# A nanobody against a Bacillota STAS/SEC14 domain protein

The target is a STAS/SEC14 domain-containing protein from a Bacillota bacterium.

Target sequence: MEIKTLTHKGKELLYLDFSYGDMLDKKQEVLNLIEEAKSYIAKQAPNSLLTLTNVTGLRFSMELVNTIKDFSLHNQPYVKAAAIVGIAGIQKVAYDAVIKLTKRNIPLFPSVEEAMDWLVEQ

Starting nanobody, numbered sequentially along the chain: QVQLVESGGGLVQAGGSLRLSCAASGFTSSDYVVHWYRQAPGKEREWVAAIIDDDSNTHYADSVKGRFTISRDNAKNTVYLQMNSLKPEDTAVYYCNVLAEDEDEDIVEYWGQGTQVTVSS

Folding the sequences together gives this model.
């Protein structure tokens, strides 16, 4: 799990890699990465970020829906466009719940490459 | 005041059926997400099923898929869990869980008190 910048087709992307994180048994590691991401994003110019969030294999707990909502709301003023990859299984339940309750829509992509291709055209 | 009241639990023989109800009151709209969880003696609480908006957007744990059906009657603010082909391993306290937006636009989680389901062999 890490946060890093990537360059794709000449444009800078913020890559938020939560892949294979564990909110059930190693919750604090995931929360620490969320706080690191929030701190980094808050230092950026408004409406400047292209973000890619990878949740492949992330073990998710429904009790953390508010944490995810808060993270999304925190980032929103800084994000020009956002994309998610790796939603499957029980994660889709959480994603659908958050979309239903917040009426926010962050598009899902089947792969990192497809998400990056979409993001650089925004 | 938000309240969740589960009912419909009881003692049933293996292979039998039960229908659980979760009656929700005190919500200002029907824009809430309902889950069923269960907790067997000596085990951690586990997720069983979810209904996001209506009967077209439902999810099930693998252990109950094909046997349990979650449904929703928004006019009655009630969610049901139809449990068929019950097995002794389905013995647990079943909890209704609701995720809803409060007046400050925060997502709040509500739990019922639970209803006991006991499946005898």
């Amino acid at each position: 799990m890490e946060i890093k910048t990537l360059t794709h087709k000449g444009k800078e992307l913020l890559y938020l890699d939560f892949s294979y994180g564990d909110m059930l048994d190693k919750k604090q590691e995931v929360l620490n990465l969320i706080e690191e991401a929030k701190s980094y994003i808050a230092k950026q110019a408004p409406n400047s970020l292209l973000t890619l969030t990878n949740v492949t294999g992330l073990r998710f707990s429904m009790e953390l829906v508010n944490t995810i909502k808060d993270f999304s709301l925190h980032n929103q003023p800084y994000v020009k466009a956002a994309a998610i990859v790796g939603i499957a299984g029980i994660q889709k339940v959480a994603y659908d719940a958050v979309i239903k309750l917040t009426k926010r829509n962050i598009p899902l992509f089947p792969s990192v490459e497809e998400a990056m291709d979409w993001l650089v055209e925004q | 005041q938000v309240q969740l009241v589960e009912s419909g639990g009881g003692l049933v023989q293996a292979g039998g059926s039960l229908r659980l109800s979760c009656a929700a009151s005190g919500f200002t709209s029907s824009d809430y997400v309902v889950h069923w969880y269960r907790q067997a003696p000596g085990k951690e609480r586990e997720w069983v099923a979810a209904i996001i908006d209506d009967d077209s957007n439902t999810h099930y744990a693998d252990s109950v898929k094909g046997r349990f059906t979650i449904s929703r009657d928004n006019a009655k603010n009630t969610v049901y869990l139809q449990m068929n082909s019950l097995k002794p391993e389905d013995t647990a306290v079943y909890y209704c869980n609701v995720l809803a937006e409060d007046e400050d636009e925060d997502i709040v989680e509500y739990w019922g008190q639970g209803t006991q389901v006991t499946v005898s062999s």

All structures and binding effects described here came from computation, not experiment.

## The CDR2 and CDR3 loops

What the first candidate, D53Q+I107L, produced was weaker predicted binding than the starting nanobody. It exchanged an acid for an amide in CDR2 and shifted a side-chain branch in CDR3. Neither design could be placed reliably on the target, so contacts offered no explanation. The starting sequence remained the template, the design on which the next changes were made.

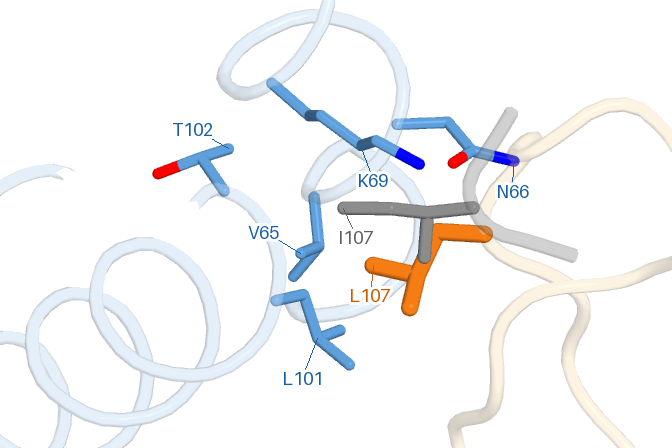
I107L near target Val65, Asn66 and Lys69, with the old side chain in gray, the new one in orange and target residues in blue. Dashes in these pictures mark polar contacts in a single prediction; the text follows the consensus of the predictions, so the two can differ.

For N57S+L99I+E101L, the predicted binding outlook was positive. A defined pose emerged, with CDR3's Ile99 against target Met62 and Leu101, and the binder's own new Leu101 also against target Leu101. Ser57 in CDR2 made no consistent contact. Replacing a charged glutamate with leucine plausibly suited this hydrophobic patch, although no change was tested alone. This candidate became the template.

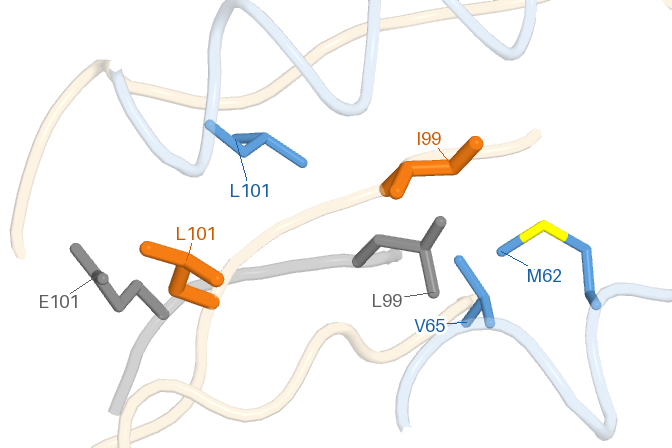
L99I+E101L with target Met62, Val65 and Leu101.

## CDR1 and the region around target Lys100

In the Y32L+D53S+I107L variant, modelled recognition of the target was far poorer, and the pose became unreliable. In the template, CDR1's Tyr32 had grazed target Leu101, and Asp53 had formed a salt bridge with target Lys100. Ile107 had rested against target Val65, Lys69 and Val98, with a backbone hydrogen bond to Asn66. Disturbing all these sites together left the cause unresolved, and the template was kept.

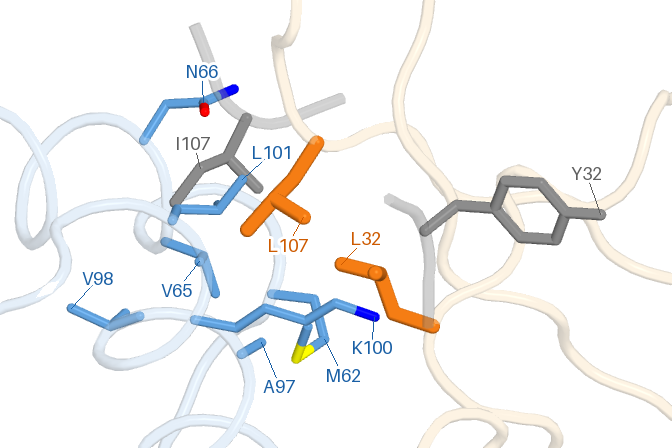
I107L+Y32L with target residues including Val65, Asn66, Lys100 and Leu101.

The D31N+Y32I+E109D variant was predicted to bind much worse, again without a dependable pose, and was dropped. It removed the charge through which CDR1's Asp31 had paired with target Lys100 and Lys103, and shortened CDR3's Glu109, which had lain against target Met62. Like the previous candidate, it also removed the ring at binder position 32, raising the possibility that Tyr32 mattered more than its light contact suggested.

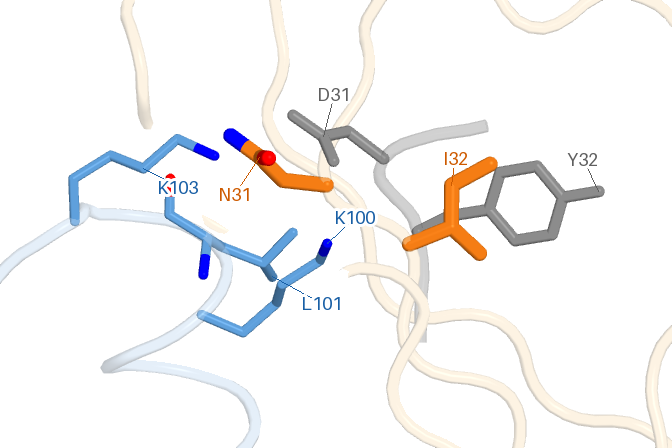
D31N+Y32I, laid onto the earlier design's pose, with target Lys100, Leu101 and Lys103.

The computed verdict on D53W+A100G+L101I was a large loss in affinity, with no trustworthy pose. Tryptophan replaced the acid that had paired with target Lys100. In CDR3, Ala100 had brushed target Leu101 and binder Leu101 had pressed against it. Glycine can loosen a loop, and isoleucine branches closer to the backbone than leucine, so any of these changes might have spoiled the fit. The template stood.

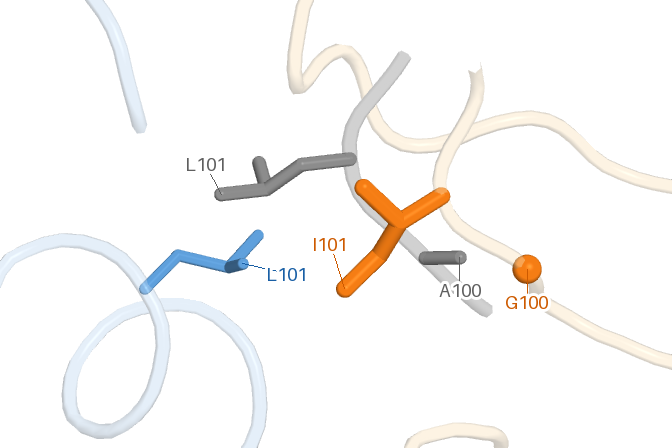
L101I+A100G with target Leu101.

## The helix bearing target Val93 and Asp96

Predicted binding with H35I+I99L+E105G improved. At the end of CDR1, His35 had only skimmed target Val93, whereas Ile35 sat firmly against it, a sensible pairing of nonpolar side chains. Leu99 kept target Met62 but lost target Leu101. Gly105 preserved a hydrogen bond to target Lys69, which ran through the binder's backbone and needed no glutamate side chain.

Elsewhere, binder Ala50 reached target Val93 and Ile107 reached Met62, while binder Asp106 lost its contact with Asn66. Better hydrophobic packing may have explained the gain, and all three changes were carried forward.

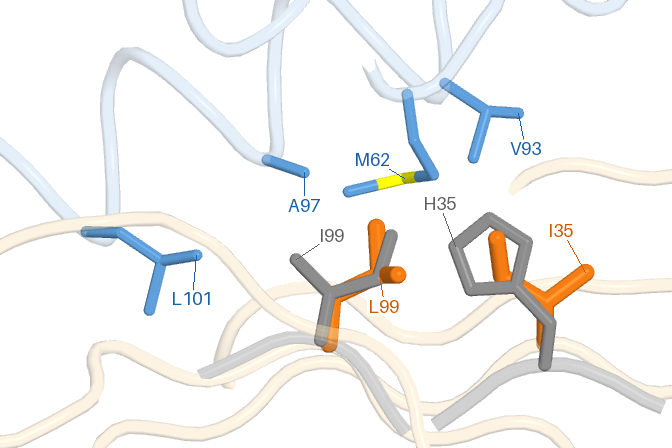
I99L+H35I with target Met62, Val93, Ala97 and Leu101.

What D53Q+S57N produced was weaker modelled binding. Gln53 still lay against target Lys100 but could not form the salt bridge that Asp53 had made. Asn57 lightly met target Asp96, where serine had made no lasting contact. The missing charge pair seemed the likelier cost in this template, which was retained.

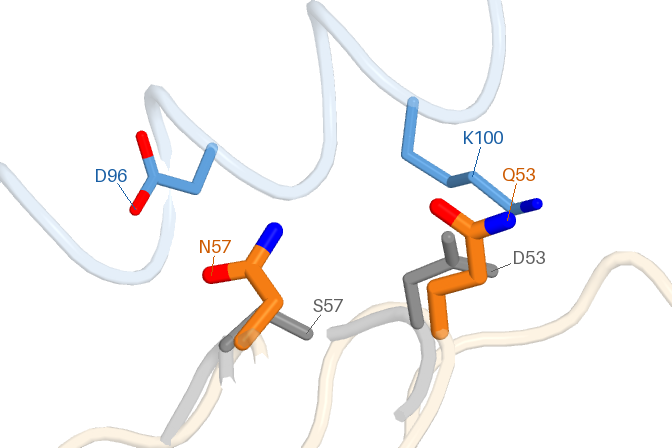
D53Q+S57N with target Asp96 and Lys100.

For Y32F+S57N, the predicted outlook was neutral. Phe32 grazed target Leu101 as tyrosine had, and Asn57 again brushed target Asp96. The tyrosine hydroxyl therefore appeared dispensable at this stage, provided the ring stayed. Because S57N was shared with the previous candidate, the result also pointed toward D53Q as the source of that loss. Neither change was adopted.

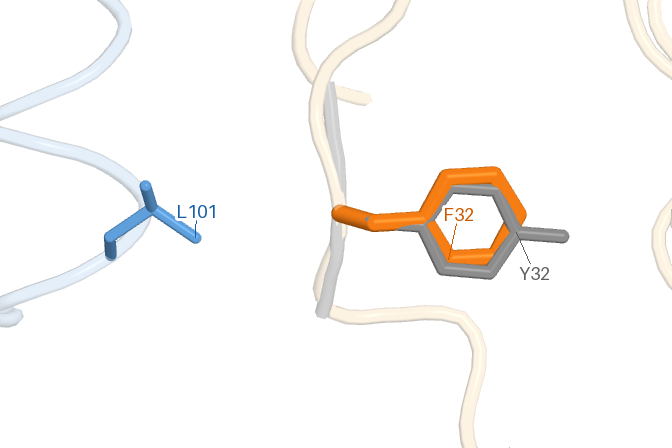
Y32F with target Leu101.

In the D31I+I35K variant, computed recognition was far poorer. Ile31 gave up the salt bridges to target Lys100 and Lys103 and found no regular partner. Lys35 only skimmed target Met62 and Val93, replacing isoleucine's close fit against Val93. A charge beside these nonpolar residues was probably unwelcome.

Binder Ile52 also lost target Lys100, and Ile107 lost Met62 and Val98. New contacts from binder Tyr32 to Lys100 and from Asp106 to Asn66 evidently did not compensate, and the template stayed.

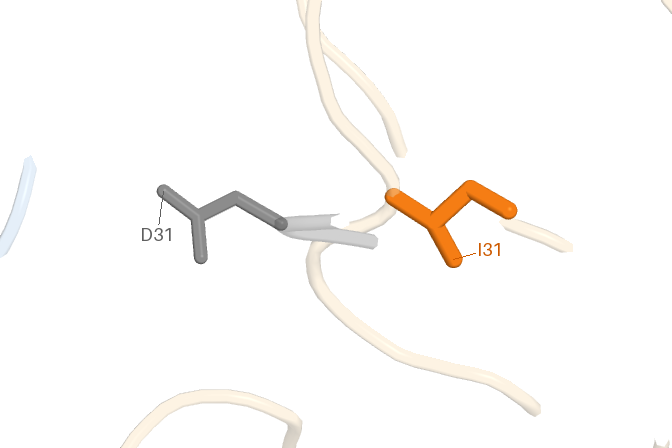
D31I, with the old binder laid onto the new pose and no target residue close enough to be drawn.

## CDR3 and target Met62

The L99N+E109G variant was predicted to bind better and became the template. Both changed positions actually loosened their contact with target Met62: Asn99 merely brushed it and target Leu101, while Gly109 had no steady partner.

The gains lay elsewhere, with binder Val33 meeting target Leu101, Ile35 meeting Met62, and framework Trp47 meeting Gly89. Binder Asp31 lost its bridge to Lys103, and Ile107 left Met62. Trimming CDR3 may have let the surrounding surface settle more favorably, an effect that inspecting only the changed residues would have missed.

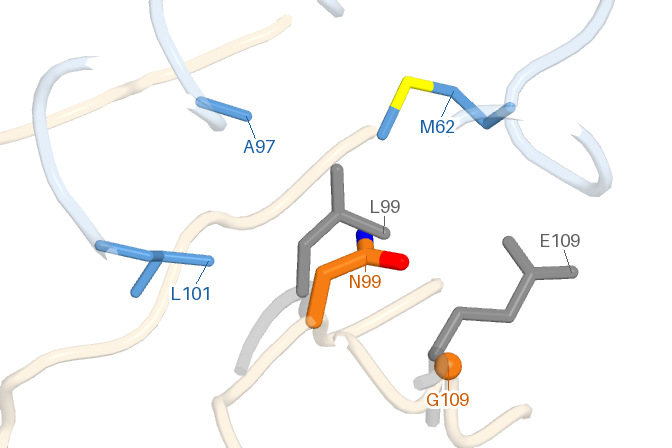
L99N+E109G with target Met62, Ala97 and Leu101.

The computed reading of D53Q+N99L was a loss in affinity. Leu99 restored close contact with target Met62, while Gln53 again stayed beside target Lys100 without a salt bridge. This agreed with the earlier suspicion about removing Asp53, though the returning leucine could also have contributed. The candidate was set aside.

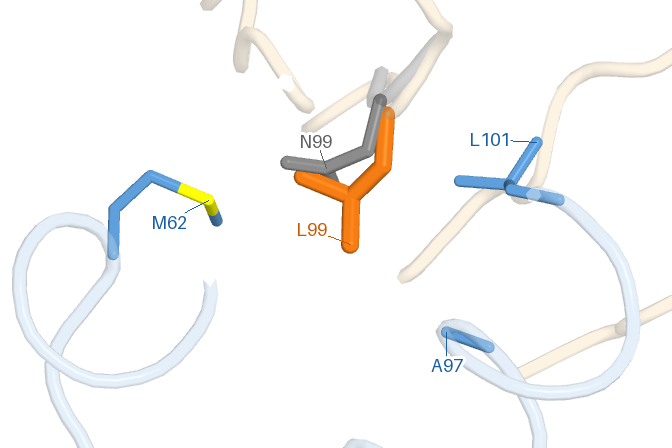
N99L with target Met62, Ala97 and Leu101.

Predicted binding with S57N+N99L+I107L worsened, leaving the template in place. Asn57 brushed target Asp96, and Leu99 made only glancing contact with target Met62, Ala97 and Leu101. Leu107 kept target Val65, Leu101 and the backbone bond to Asn66, but traded Lys69 and Val98 for Met62. Since S57N had seemed harmless before, the CDR3 leucines were the likelier cause, perhaps through shape, as neither lacked hydrophobicity.

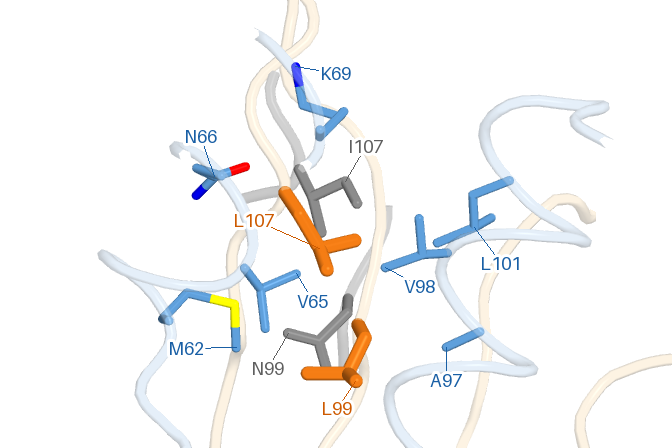
I107L+N99L with target residues including Met62, Val65, Asn66, Lys69 and Val98.

What I35H+N99L+D104G produced was much weaker predicted binding. Where Ile35 had fitted against target Met62 and Val93, histidine only grazed Val93. Leu99 again made glancing contacts, and CDR3 position 104 had no consistent partner before or after.

Binder Trp47 lost target Gly89, Ala50 lost Val93, and Ile107 lost Val98, although Asp31 regained its bridge to Lys103. Together with the Lys35 candidate, this suggested that position 35 preferred a nonpolar side chain. The template was unchanged.

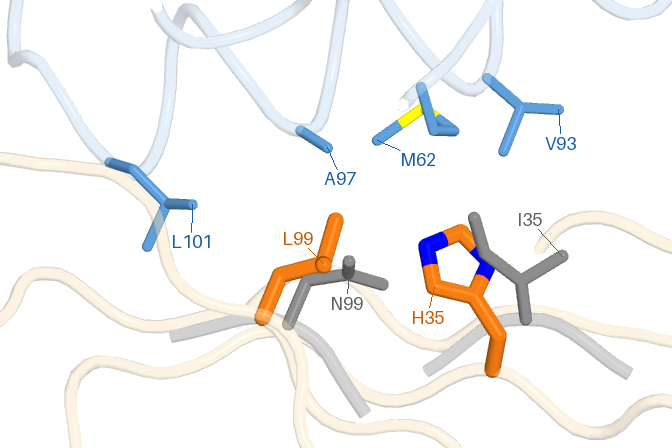
I35H+N99L with target Met62, Val93, Ala97 and Leu101.

## The binder loops near target Ala97 and Lys100

For D31W+S57N, the modelled binding outlook was positive. Trp31 surrendered the salt bridge to target Lys100 and made no steady contact itself, while Asn57 brushed target Asp96. Binder Tyr32, however, now lay against target Ala97 and Leu101 and hydrogen-bonded to the Ala97 backbone. Binder Val33 lost those same residues, and Ile35 lost Val93.

The gain may have come indirectly, from a repositioned CDR1. It also showed that Asp31's charge was not indispensable in the models. Both changes entered the template.

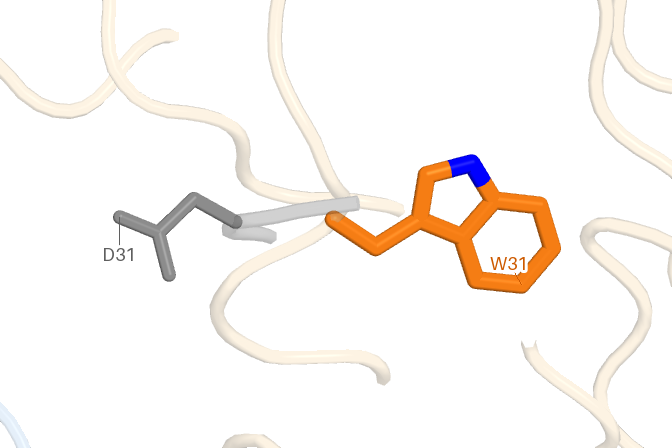
D31W, with the old binder laid onto the new pose and no target residue near enough to be shown.

In the D53Q+I107M variant, predicted recognition was better. Gln53 replaced the salt bridge with a hydrogen bond and close contact to target Lys100, which binder Tyr32 now reached as well. Met107 kept target Val65 and the backbone bond to Asn66 but lost target Leu101.

Earlier candidates containing D53Q had all fared worse, and none had shown this hydrogen bond. The rearranged CDR1 may have made glutamine suitable, or flexible methionine may have supplied the benefit. The pair was carried forward.

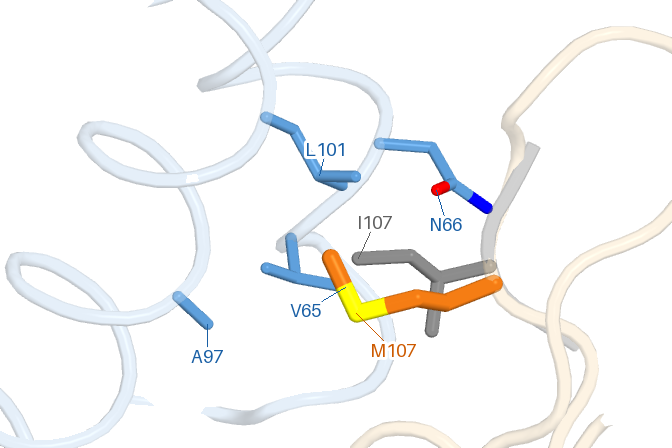
I107M with target Val65, Asn66, Ala97 and Leu101.

The Y32I+N99V variant was predicted to bind far worse and had no reliable pose. Isoleucine could supply neither Tyr32's hydrogen bond to target Ala97 nor its broad ring against Ala97, Lys100 and Leu101. Asn99 had only brushed target Met62. Every candidate lacking an aromatic residue at position 32 had lost its pose, which implicated the ring, although valine's effect was not separated. The template was kept.

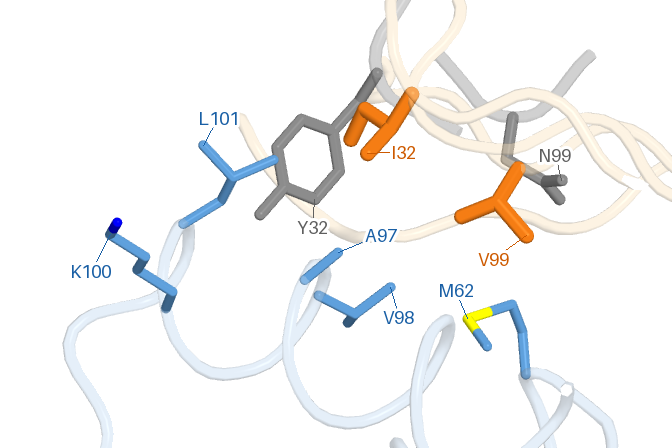
Y32I+N99V with target Met62, Ala97, Val98, Lys100 and Leu101.

## The whole interface

The best design overall was the D53Q+I107M candidate, which differed from the start by D31W+H35I+D53Q+L99N+E101L+E105G+I107M+E109G. It had a confidently modelled interface and far better predicted binding than the starting nanobody.

Final sequence: QVQLVESGGGLVQAGGSLRLSCAASGFTSSWYVVIWYRQAPGKEREWVAAIIQDDSNTHYADSVKGRFTISRDNAKNTVYLQMNSLKPEDTAVYYCNVNALDEDGDMVGYWGQGTQVTVSS

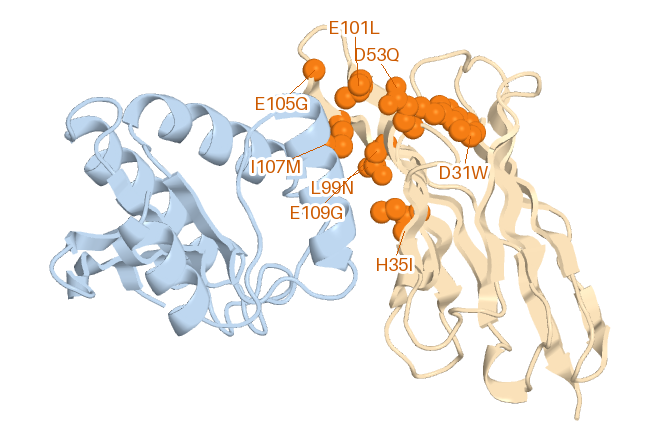
The final complex, with the target in pale blue, the binder in pale orange and side chains that differ from the start as orange spheres.

The predictions favored nonpolar cover over the target's hydrophobic surface. Binder Tyr32 and Leu101 met target Leu101, Ile35 met Met62, and Met107 met Val65. Binder Trp47, Ala50 and Ile52 gathered around target Val93, while Tyr37 and Trp47 covered Ile90. These positions were best read as needing hydrophobic or aromatic side chains, though several were never varied.

Polar partners completed the modelled site. Binder Glu44 and Asp106 formed salt bridges with target Arg59 and Lys69, while His59 and Gln53 hydrogen-bonded to target Asp96 and Lys100. The backbone at binder positions 105 and 107 engaged target Lys69 and Asn66.

Since changes always came in groups, individual preferences remained inferences. The predictions favored keeping a ring at binder position 32, ideally tyrosine for its bond to target Ala97, along with isoleucine at 35, asparagine at 99 once Gly109 was present, and an acid or hydrogen-bonding glutamine at 53, depending on context. They argued against aliphatic residues at 32, lysine or histidine at 35, and leucine at 107.